The target is a DUF1508 domain-containing protein from Burkholderiales, an order of bacteria; "DUF" marks a domain of unknown function, and the sequence here may be one domain of a longer protein. The binder is an antibody Fv, a heavy-chain and a light-chain variable domain, and its residues are numbered straight along each chain.

Target sequence: MIVRFNIDPFEDGQFEYRVTHEGEDLFADAGLSGIEECIAAATDGLGRDAVAAEVAYKGIVSGTYALASLALVSAQIAEHALQTTTAIEEVSHTRDADS

Starting design, our first parent sequence: VH: QVQLVQSGAEVKKPGSSVKVSCKASGGNFSSSTIGWVRQAPGQGLEWVGSVLPILSTTNYARKFQGRVTITADKSSNIAYMELTSLRFEDTAVYYCAREKLYTVYTDGGYISSVMDVWGQGTTVTVSS VL: QSALTQPPSASGSPGQSVTISCTGTYNEGRRYNPGSWYQQHAGKVPKLMIFEVNKRPSGVPDRFSGSKSGNTASLTVSGLQAEDEADYYCSSGGGIHTRIVFGGGTKLTVL

Backbone model:
């Protein structure tokens, strides 16, 4: 089974995550200090039946990762998620300004 | 239109175990967290623990850790709560309930659960 | 010693308004923020009355309202009716990783 980690900014520089499957919320938490911390917490909640997670930051998917990768390289995944969203937002902002 | 139907009343001796079932109909059982709440005679509501069936993820109240096991069978849409080493104070009505997540965006924001569908309750009596 | 404190009782006359408070405390490094309310008649199962601080499920009369100020949530029952006589519980927590807590309950008597 593949779930999605939906990570979003929250008030006062905090972050939240929602773990979803086929559009349904499975579990969530808020008040986390960063994207990596959201990935770590969401990964700890997966139990034994999940095999991978798709990581999305501010609605933008940056990749799908096996459970082992989520546990071992969470910092790299978090950085890639931030960079991917930043790049997409830069392009989208430019296109909206040109319209 | 989710409905939760629980197993019948049980009378148990101290030191034994009880396993209460909660069968769900309607909705998506696999993706719905099922919580367990008990109420001793004349007392308030007390959360025991919860299970998210699709991930087999559980959380238990500290008071019950080591004595409670909450499981789910996705093929039959049944959640179970097993309580071991029963004591007289475990005499209570045990409810299952479906949890739904919500976000409160004020005062720093937080995520919480609400129990919107409840089973009818299962009376467990611990007596000699 | 619940992390959610409610008065043990409240009362009002038919047609009046009654407010029940629920105050969350910091306990074990965690802020408890009540956001839901349950009604339970004697011998019956609990029923969700308020969620997200101030929202009502379908079928709950609009004379039941919720509000929050700081760590204190309030349930207000206006136009009090005899059928409102019940126990009321506030709740906080959840999301599978956070433990759920109920207040001690408030017995509402309609005089």

Now look at the site. Its middle is greasy: target Phe27 and Leu26, with Met1, Leu46 and Phe10 around them. Its edges are largely acidic, with Glu16, Glu24, Asp29 and Asp49. In the starting model, heavy-chain Leu52, Ile54 and Leu55 in CDR-H2 cover Met1, Leu26, Phe27 and Leu46. Heavy-chain Leu101 in CDR-H3 and light-chain Ile96 and His97 in CDR-L3 also meet Phe27. Heavy-chain Ile111 lies against Ala28, Asp29 and Ala30, while heavy-chain Lys74 forms a salt bridge with Asp49. Every structure and every outcome below is a model's prediction, and none has been tested at the bench.

Indicate whether the heavy-chain mutations N28I and L101E, made together, raise, lower, or preserve binding to the target.
Prediction: they lower it, and the parent sequence stays. In the parent, heavy-chain Asn28 in CDR-H1 only grazes Glu24, while Leu101 in CDR-H3 rests on Phe27. The variant's modelled placement is too uncertain to read new contacts. A charged Glu101 probably suits greasy Phe27 poorly, but the pair doesn't show which mutation does the harm.

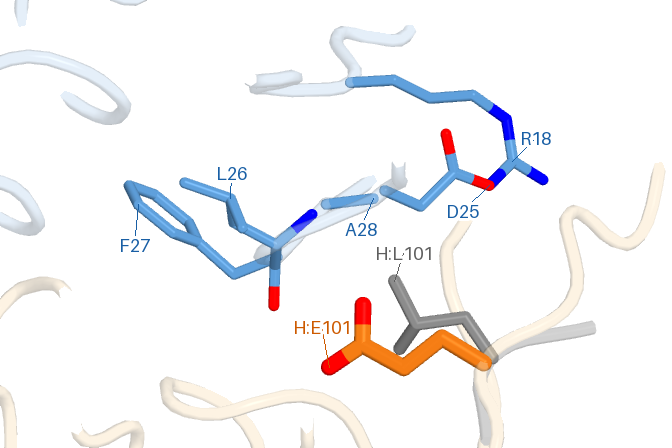
Heavy-chain L101E laid onto the earlier design's pose, with the old side chain gray, the new one orange, and target residues Arg18, Asp25, Leu26, Phe27 and Ala28 blue. The close-ups each come from a single predicted structure, whose polar contacts are dashed; the discussion ignores those that don't recur across predictions.

Are S31Q and I111L, both in the heavy chain, a neutral change as far as binding goes?
Prediction: no, they're detrimental, so the parent sequence is kept. Ser31 in CDR-H1 sits against Glu24, and Ile111 in CDR-H3 against Ala28, Asp29 and Ala30. Neither replacement has a reliable predicted contact. Leucine is as greasy as isoleucine, so if position 111 matters here, shape is a likelier reason than polarity. The pair leaves that open.

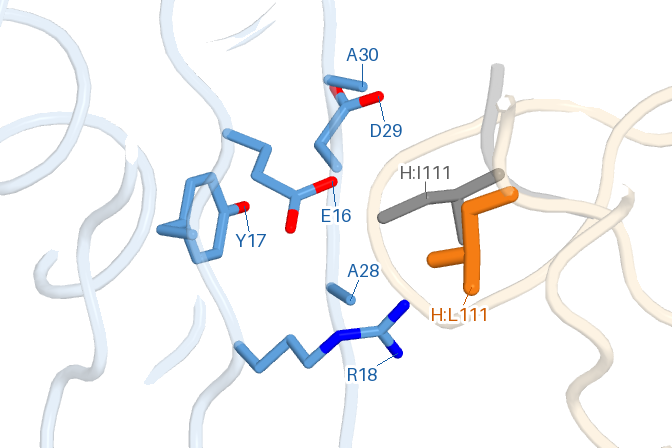
Heavy-chain I111L near target residues Glu16, Tyr17, Arg18, Ala28, Asp29 and Ala30.

Should we expect the heavy-chain mutations L52E, L55P and L101F to leave binding to the target intact, or change it?
Prediction: change it, for the worse; the parent sequence is unchanged. Leu52 covers Leu26 and Phe27, Leu55 reaches Met1, Leu26, Phe27 and Leu46, and Leu101 meets Phe27. So three greasy contacts are altered at once, and the model can't place the result with confidence. Putting a charge at 52 probably costs something against such a surface, though no single mutation can be blamed.

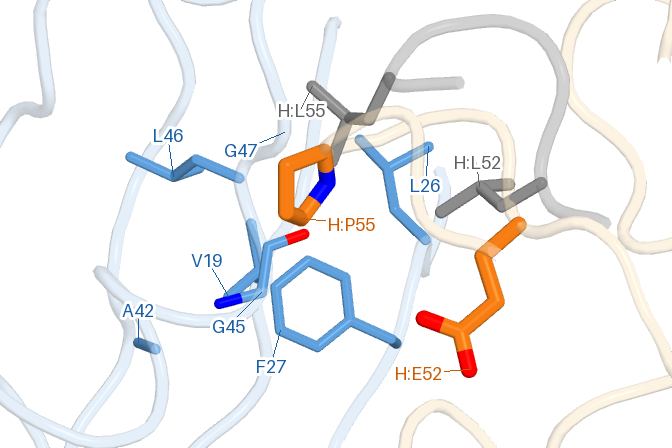
Heavy-chain L55P and L52E laid onto the earlier design's pose, near target residues Val19, Leu26, Phe27, Ala42, Gly45, Leu46 and Gly47.

Rate heavy-chain L55I and G108T, together with light-chain I96L, as a modification to the binder's binding.
Prediction: harmful, most likely, and the parent sequence remains. These are gentle swaps. Leu55 and light-chain Ile96 exchange one greasy side chain for another, at Met1, Leu26, Phe27 and Leu46 for the first and at Phe27 for the second. Gly108 in CDR-H3, which only brushes Phe10, Glu11 and Gln14, gains a small polar side chain. Lost greasiness is therefore an unlikely explanation; fit may be at fault, but the new contacts are too uncertain to say where.

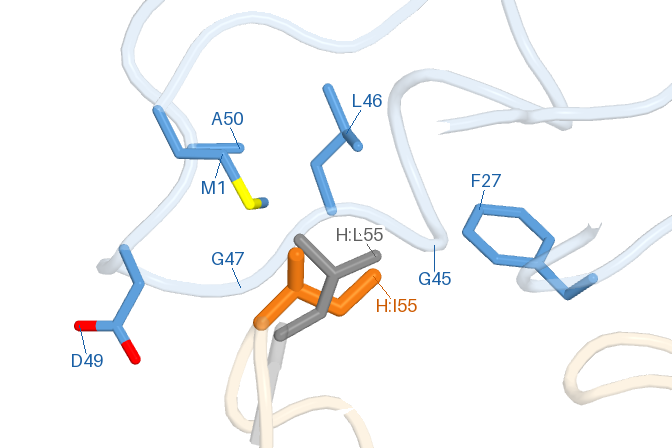
Heavy-chain L55I near target residues Met1, Phe27, Gly45, Leu46, Gly47, Asp49 and Ala50.

Indicate whether heavy-chain S31G, on its own, raises, lowers, or preserves binding to the target.
Prediction: it lowers it, and the parent sequence stays in place. Here is a single mutation, so the result belongs to position 31. Ser31 sits against Glu24; glycine has no side chain to do so. Losing that small polar contact is a plausible reason, although the variant's own pose is not well defined.

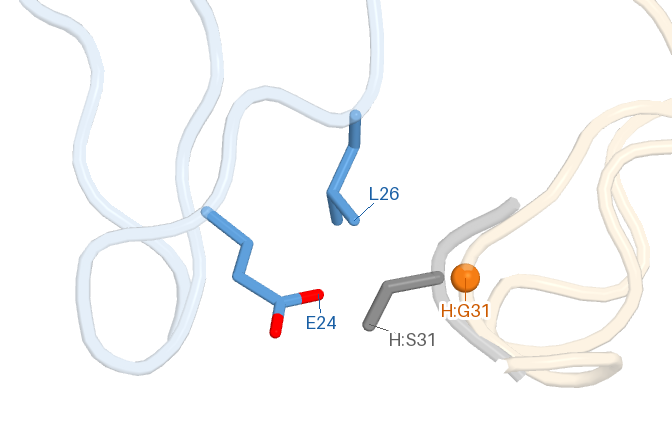
Heavy-chain S31G near target residues Glu24 and Leu26.

Is light-chain G95N a neutral change as far as binding goes?
Prediction: no, it's beneficial, and this variant becomes the parent sequence. Gly95 in CDR-L3 lightly touches Phe27 and Ala28; Asn95 lightly touches Ala28 and Asp29. Elsewhere, heavy-chain Thr57 loses its hydrogen bond to the backbone of Gly45. The listed contacts don't account for the gain. Asparagine does bring a polar side chain to a polar edge, which may help.

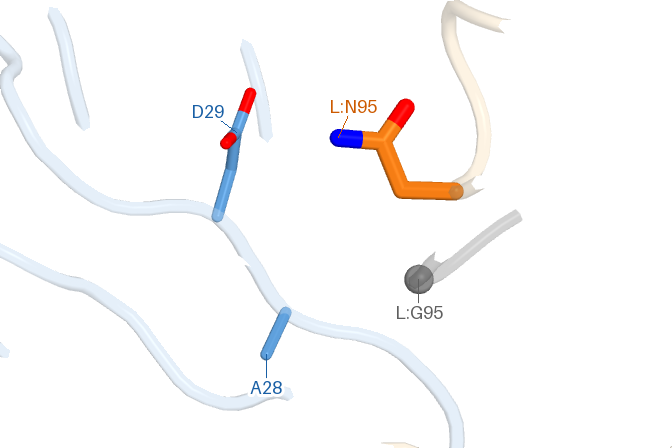
Light-chain G95N near target residues Ala28 and Asp29.

Should we expect heavy-chain T103K to leave binding to the target intact, or change it?
Prediction: leave it intact, more or less, so the parent sequence is not replaced. Thr103 in CDR-H3 rests on Phe10. Lys103 turns instead to Glu16 and forms a salt bridge, as opposite charges can, while heavy-chain Thr57 regains its hydrogen bond to the backbone of Gly45. Perhaps the new contacts merely offset the lost one. A salt bridge in a model is no guarantee of a better prediction.

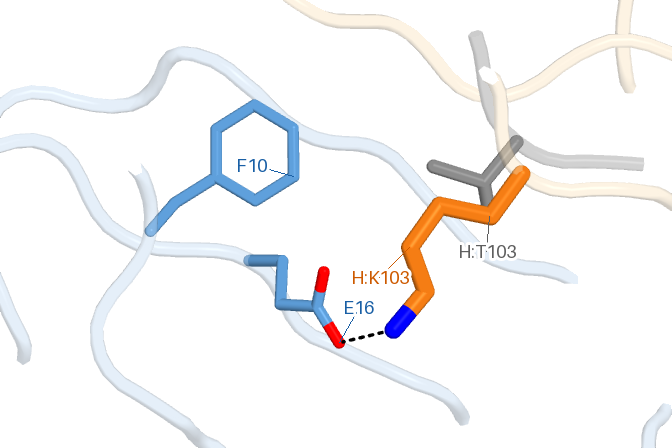
Heavy-chain T103K near target residues Phe10 and Glu16.

Rate the heavy-chain mutations I54R, G108D and Y110S, taken together, as a modification to the binder's binding.
Prediction: harmful, most likely, and by a large margin; the parent sequence holds. Ile54 in CDR-H2 covers Met1, His21 and Leu26. Gly108 grazes Phe10, Gln14 and Gly31, and Tyr110 grazes Ala30. The variant has no dependable pose. Placing charged arginine where isoleucine met Met1 and Leu26 is a likely part of the trouble, but the three mutations aren't separated.

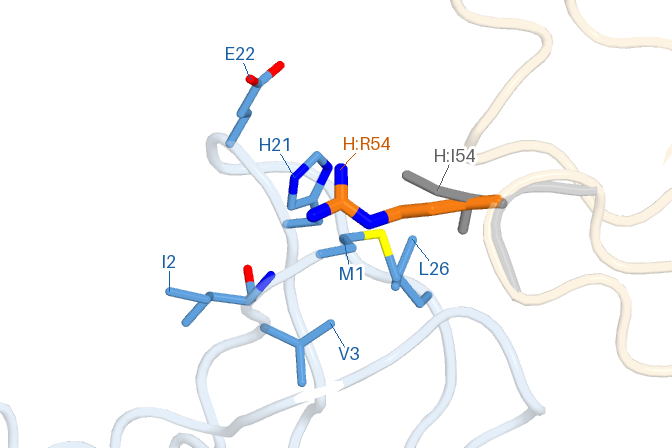
Heavy-chain I54R laid onto the earlier design's pose, near target residues Met1, Ile2, Val3, His21, Glu22 and Leu26.

Indicate whether heavy-chain T103S raises, lowers, or preserves binding to the target.
Prediction: it preserves it, near enough, and the parent sequence carries on. Thr103 rests on Phe10, whereas the smaller Ser103 forms a hydrogen bond to Arg18. Set this beside T103K: two different replacements, two different partners, and little predicted change either time. Position 103 appears tolerant, perhaps because each side chain finds some substitute contact.

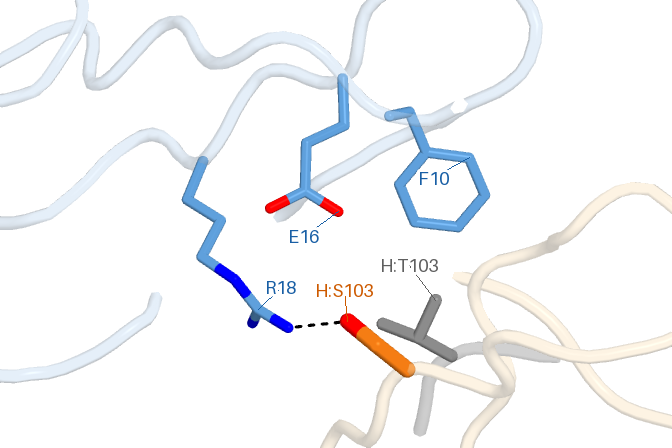
Heavy-chain T103S near target residues Phe10, Glu16 and Arg18.

Is light-chain H97M a neutral change as far as binding goes?
Prediction: yes, roughly neutral, and the parent sequence is retained. In this parent's model His97 has no lasting contact with the target. Met97 lies against Phe27, Asp44 and Gly45, and heavy-chain Thr57 gains hydrogen bonds to the backbones of Gly45 and Gly47. Yet heavy-chain Ser31 loses its contact with Glu24, which may offset the gains.

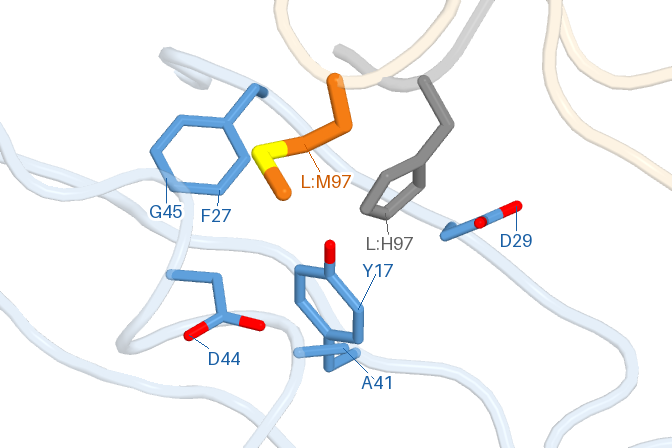
Light-chain H97M near target residues Tyr17, Phe27, Asp29, Ala41, Asp44 and Gly45.

Should we expect heavy-chain Y105R with light-chain I100W to leave binding to the target intact, or change it?
Prediction: change it, for the better, and the pair enters the parent sequence. Tyr105 in CDR-H3 rests on Phe10; Arg105 only brushes Phe10 and Glu16. Light-chain residue 100, in CDR-L3, has no lasting target contact before or after. A positive charge near Glu16 may be favorable, but the model shows no salt bridge there, and the gain can't be divided between the two mutations.

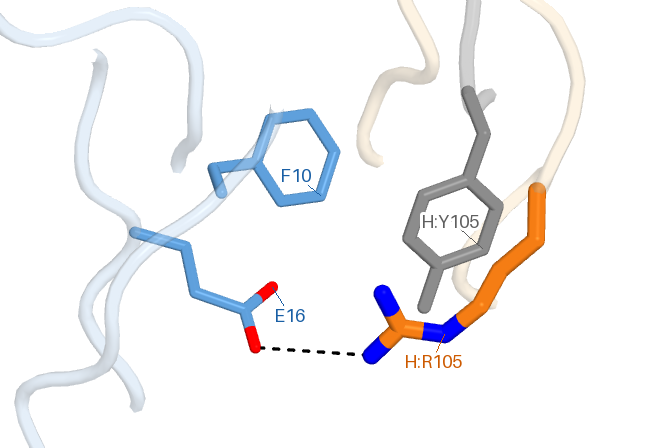
Heavy-chain Y105R near target residues Phe10 and Glu16.

Rate heavy-chain S113T with light-chain G35A and H97V as a modification to the binder's binding.
Prediction: beneficial, most likely, and by a large margin, so all three join the parent sequence. Only residue 97 touches the target directly: His97 meets Phe27 and Gly45, Val97 meets Phe27 and Asp44. Elsewhere, heavy-chain Ser31 gains a hydrogen bond to Glu24, and Leu55 gains a backbone-to-backbone one with Gly47. Leu52 shifts from Leu26 to Phe27, and Ile54 leaves His21. A greasy side chain suits Phe27, but H97M was neutral, so greasiness alone doesn't explain the jump. The trio shares the credit.

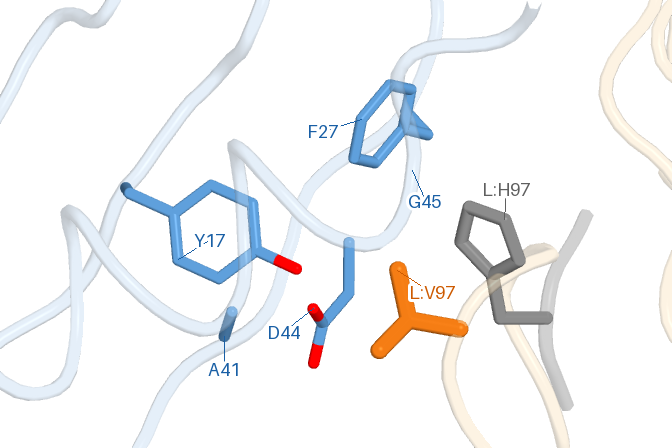
Light-chain H97V near target residues Tyr17, Phe27, Ala41, Asp44 and Gly45.

Indicate whether light-chain T98D raises, lowers, or preserves binding to the target.
Prediction: it lowers it, and the parent sequence stands. Thr98 in CDR-L3 lightly touches Asp29. Asp98 puts a second negative charge beside it, and repulsion between the two is the likely reason. Other contacts move as well: Leu52 leaves Phe27, Ser56 leaves Arg48 and light-chain Val97 leaves Asp44, while Ile54 regains His21.

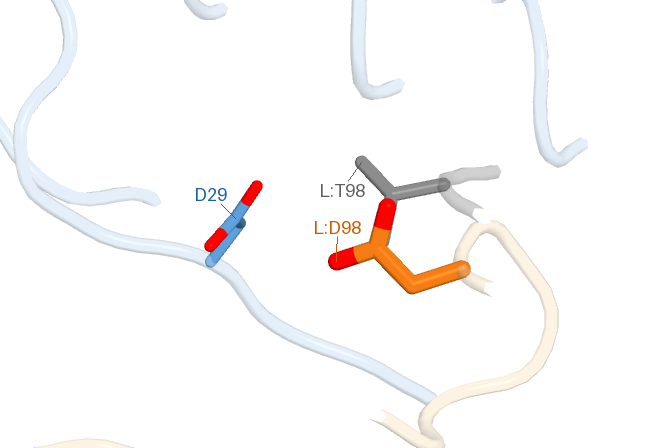
Light-chain T98D near target residue Asp29.

Are the heavy-chain mutations S31Q, L55F and L101I a neutral change as far as binding goes?
Prediction: no, they're detrimental, by a large margin, and the parent sequence is kept. That is surprising if you only count contacts. Gln31 hydrogen-bonds to His21 and Glu24, and Phe55 still covers Met1, Leu26, Phe27 and Leu46, adding Gly47 and Ala50. But Leu55's backbone hydrogen bonds with Gly47 and Arg48 are gone, Ile101 no longer reaches Ala28, and Asn28 loses its hydrogen bond to Glu24. Bulky Phe55 may disturb the fit; the trio can't confirm it.

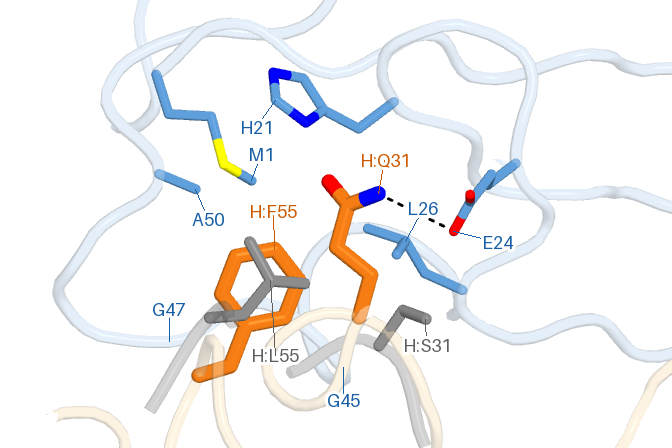
Heavy-chain L55F and S31Q near target residues Met1, His21, Glu24, Leu26, Gly45, Gly47 and Ala50.

Should we expect heavy-chain S31K to leave binding to the target intact, or change it?
Prediction: leave it about intact, and the parent sequence is not replaced. Ser31 touches Glu24 and hydrogen-bonds to it. Lys31 forms salt bridges with Glu22 and Glu24 and also reaches Leu26, but Asn28 loses its hydrogen bond to Glu24. The charges match well, so the lost bond may be what cancels the benefit.

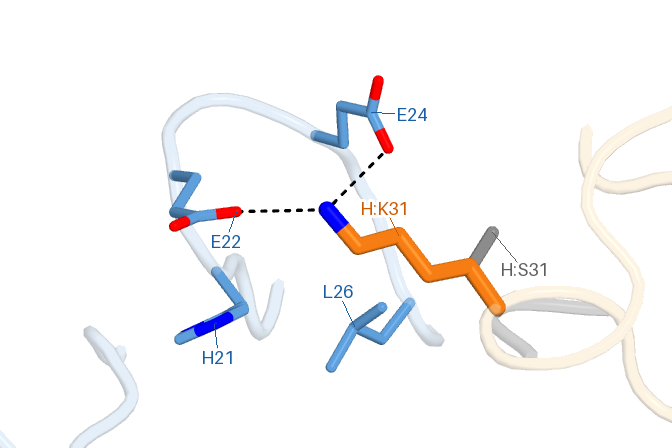
Heavy-chain S31K near target residues His21, Glu22, Glu24 and Leu26.

Rate heavy-chain S31G and I111T with light-chain Y32L as a modification to the binder's binding.
Prediction: harmful, most likely, and the parent sequence remains. Gly31 drops the contacts with Glu24 and merely skims Asp25 and Leu26. Thr111 keeps Ala28 and Asp29 but loses Glu16. Light-chain Tyr32 in CDR-L1 lies against Phe10 and Ala30; Leu32 has no lasting contact. S31G alone was also unfavorable in an earlier parent, so it may contribute here, but the shares of the other two are unknown.

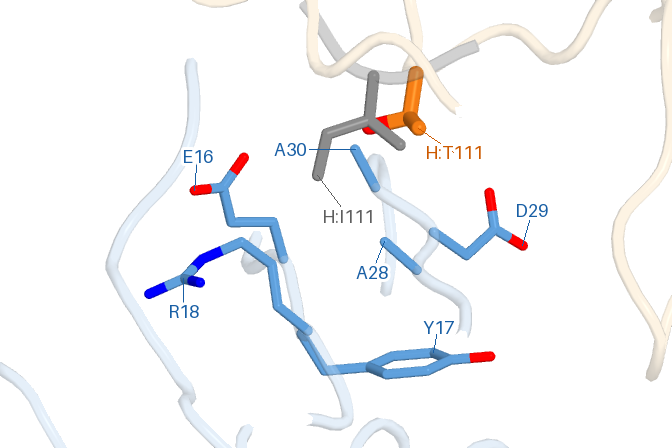
Heavy-chain I111T near target residues Glu16, Tyr17, Arg18, Ala28, Asp29 and Ala30.

So which design finishes best? The variant that brought in S113T, G35A and H97V, built on G95N, Y105R and I100W. Its predicted binding is far better than the starting design's.

Final design: VH: QVQLVQSGAEVKKPGSSVKVSCKASGGNFSSSTIGWVRQAPGQGLEWVGSVLPILSTTNYARKFQGRVTITADKSSNIAYMELTSLRFEDTAVYYCAREKLYTVRTDGGYISTVMDVWGQGTTVTVSS VL: QSALTQPPSASGSPGQSVTISCTGTYNEGRRYNPASWYQQHAGKVPKLMIFEVNKRPSGVPDRFSGSKSGNTASLTVSGLQAEDEADYYCSSGGNIVTRWVFGGGTKLTVL

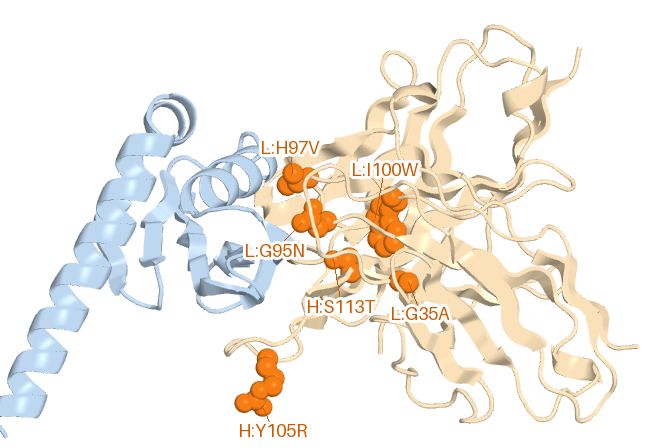
The whole final complex, with the target pale blue, the binder pale orange, and the side chains that differ from the start shown as orange spheres.

What, then, does this target want from a binder? The predictions favor a greasy core: heavy-chain Leu52, Ile54, Leu55 and Leu101 with light-chain Ile96 and Val97, gathered over Met1, Leu26, Phe27 and Leu46. Changes at 52, 54, 55, 101 and 96 appear only in losing combinations, some of them as mild as leucine to isoleucine. That argues for caution there, without proving any one position critical.

Around the core, they favor small polar or positive side chains facing the acidic edge. At heavy-chain 31, serine or lysine serves and glycine does not; glutamine appears only in losing combinations. Position 103 accepts threonine, serine or lysine. Light-chain Asn95 is the one gain isolated to a single mutation, and in the final model it hydrogen-bonds to the backbone of Ala28. Arg105 belongs to a winning pair, so its own value is unsettled. Heavy-chain Lys74 with Asp49 and light-chain Arg30 with Asp29 form salt bridges in the final model; they are untested, but sensible to keep.

What should you avoid? Chiefly a negative charge near Asp29, as light-chain T98D shows on its own. Acidic residues at heavy-chain 52, 101 and 108 also sit in losing variants, though never alone. Heavy-chain Ile111 and light-chain Tyr32 are best left as they are until single mutations say otherwise. And don't judge by contacts alone: here, added contacts sometimes come with no predicted gain, or with a large predicted loss.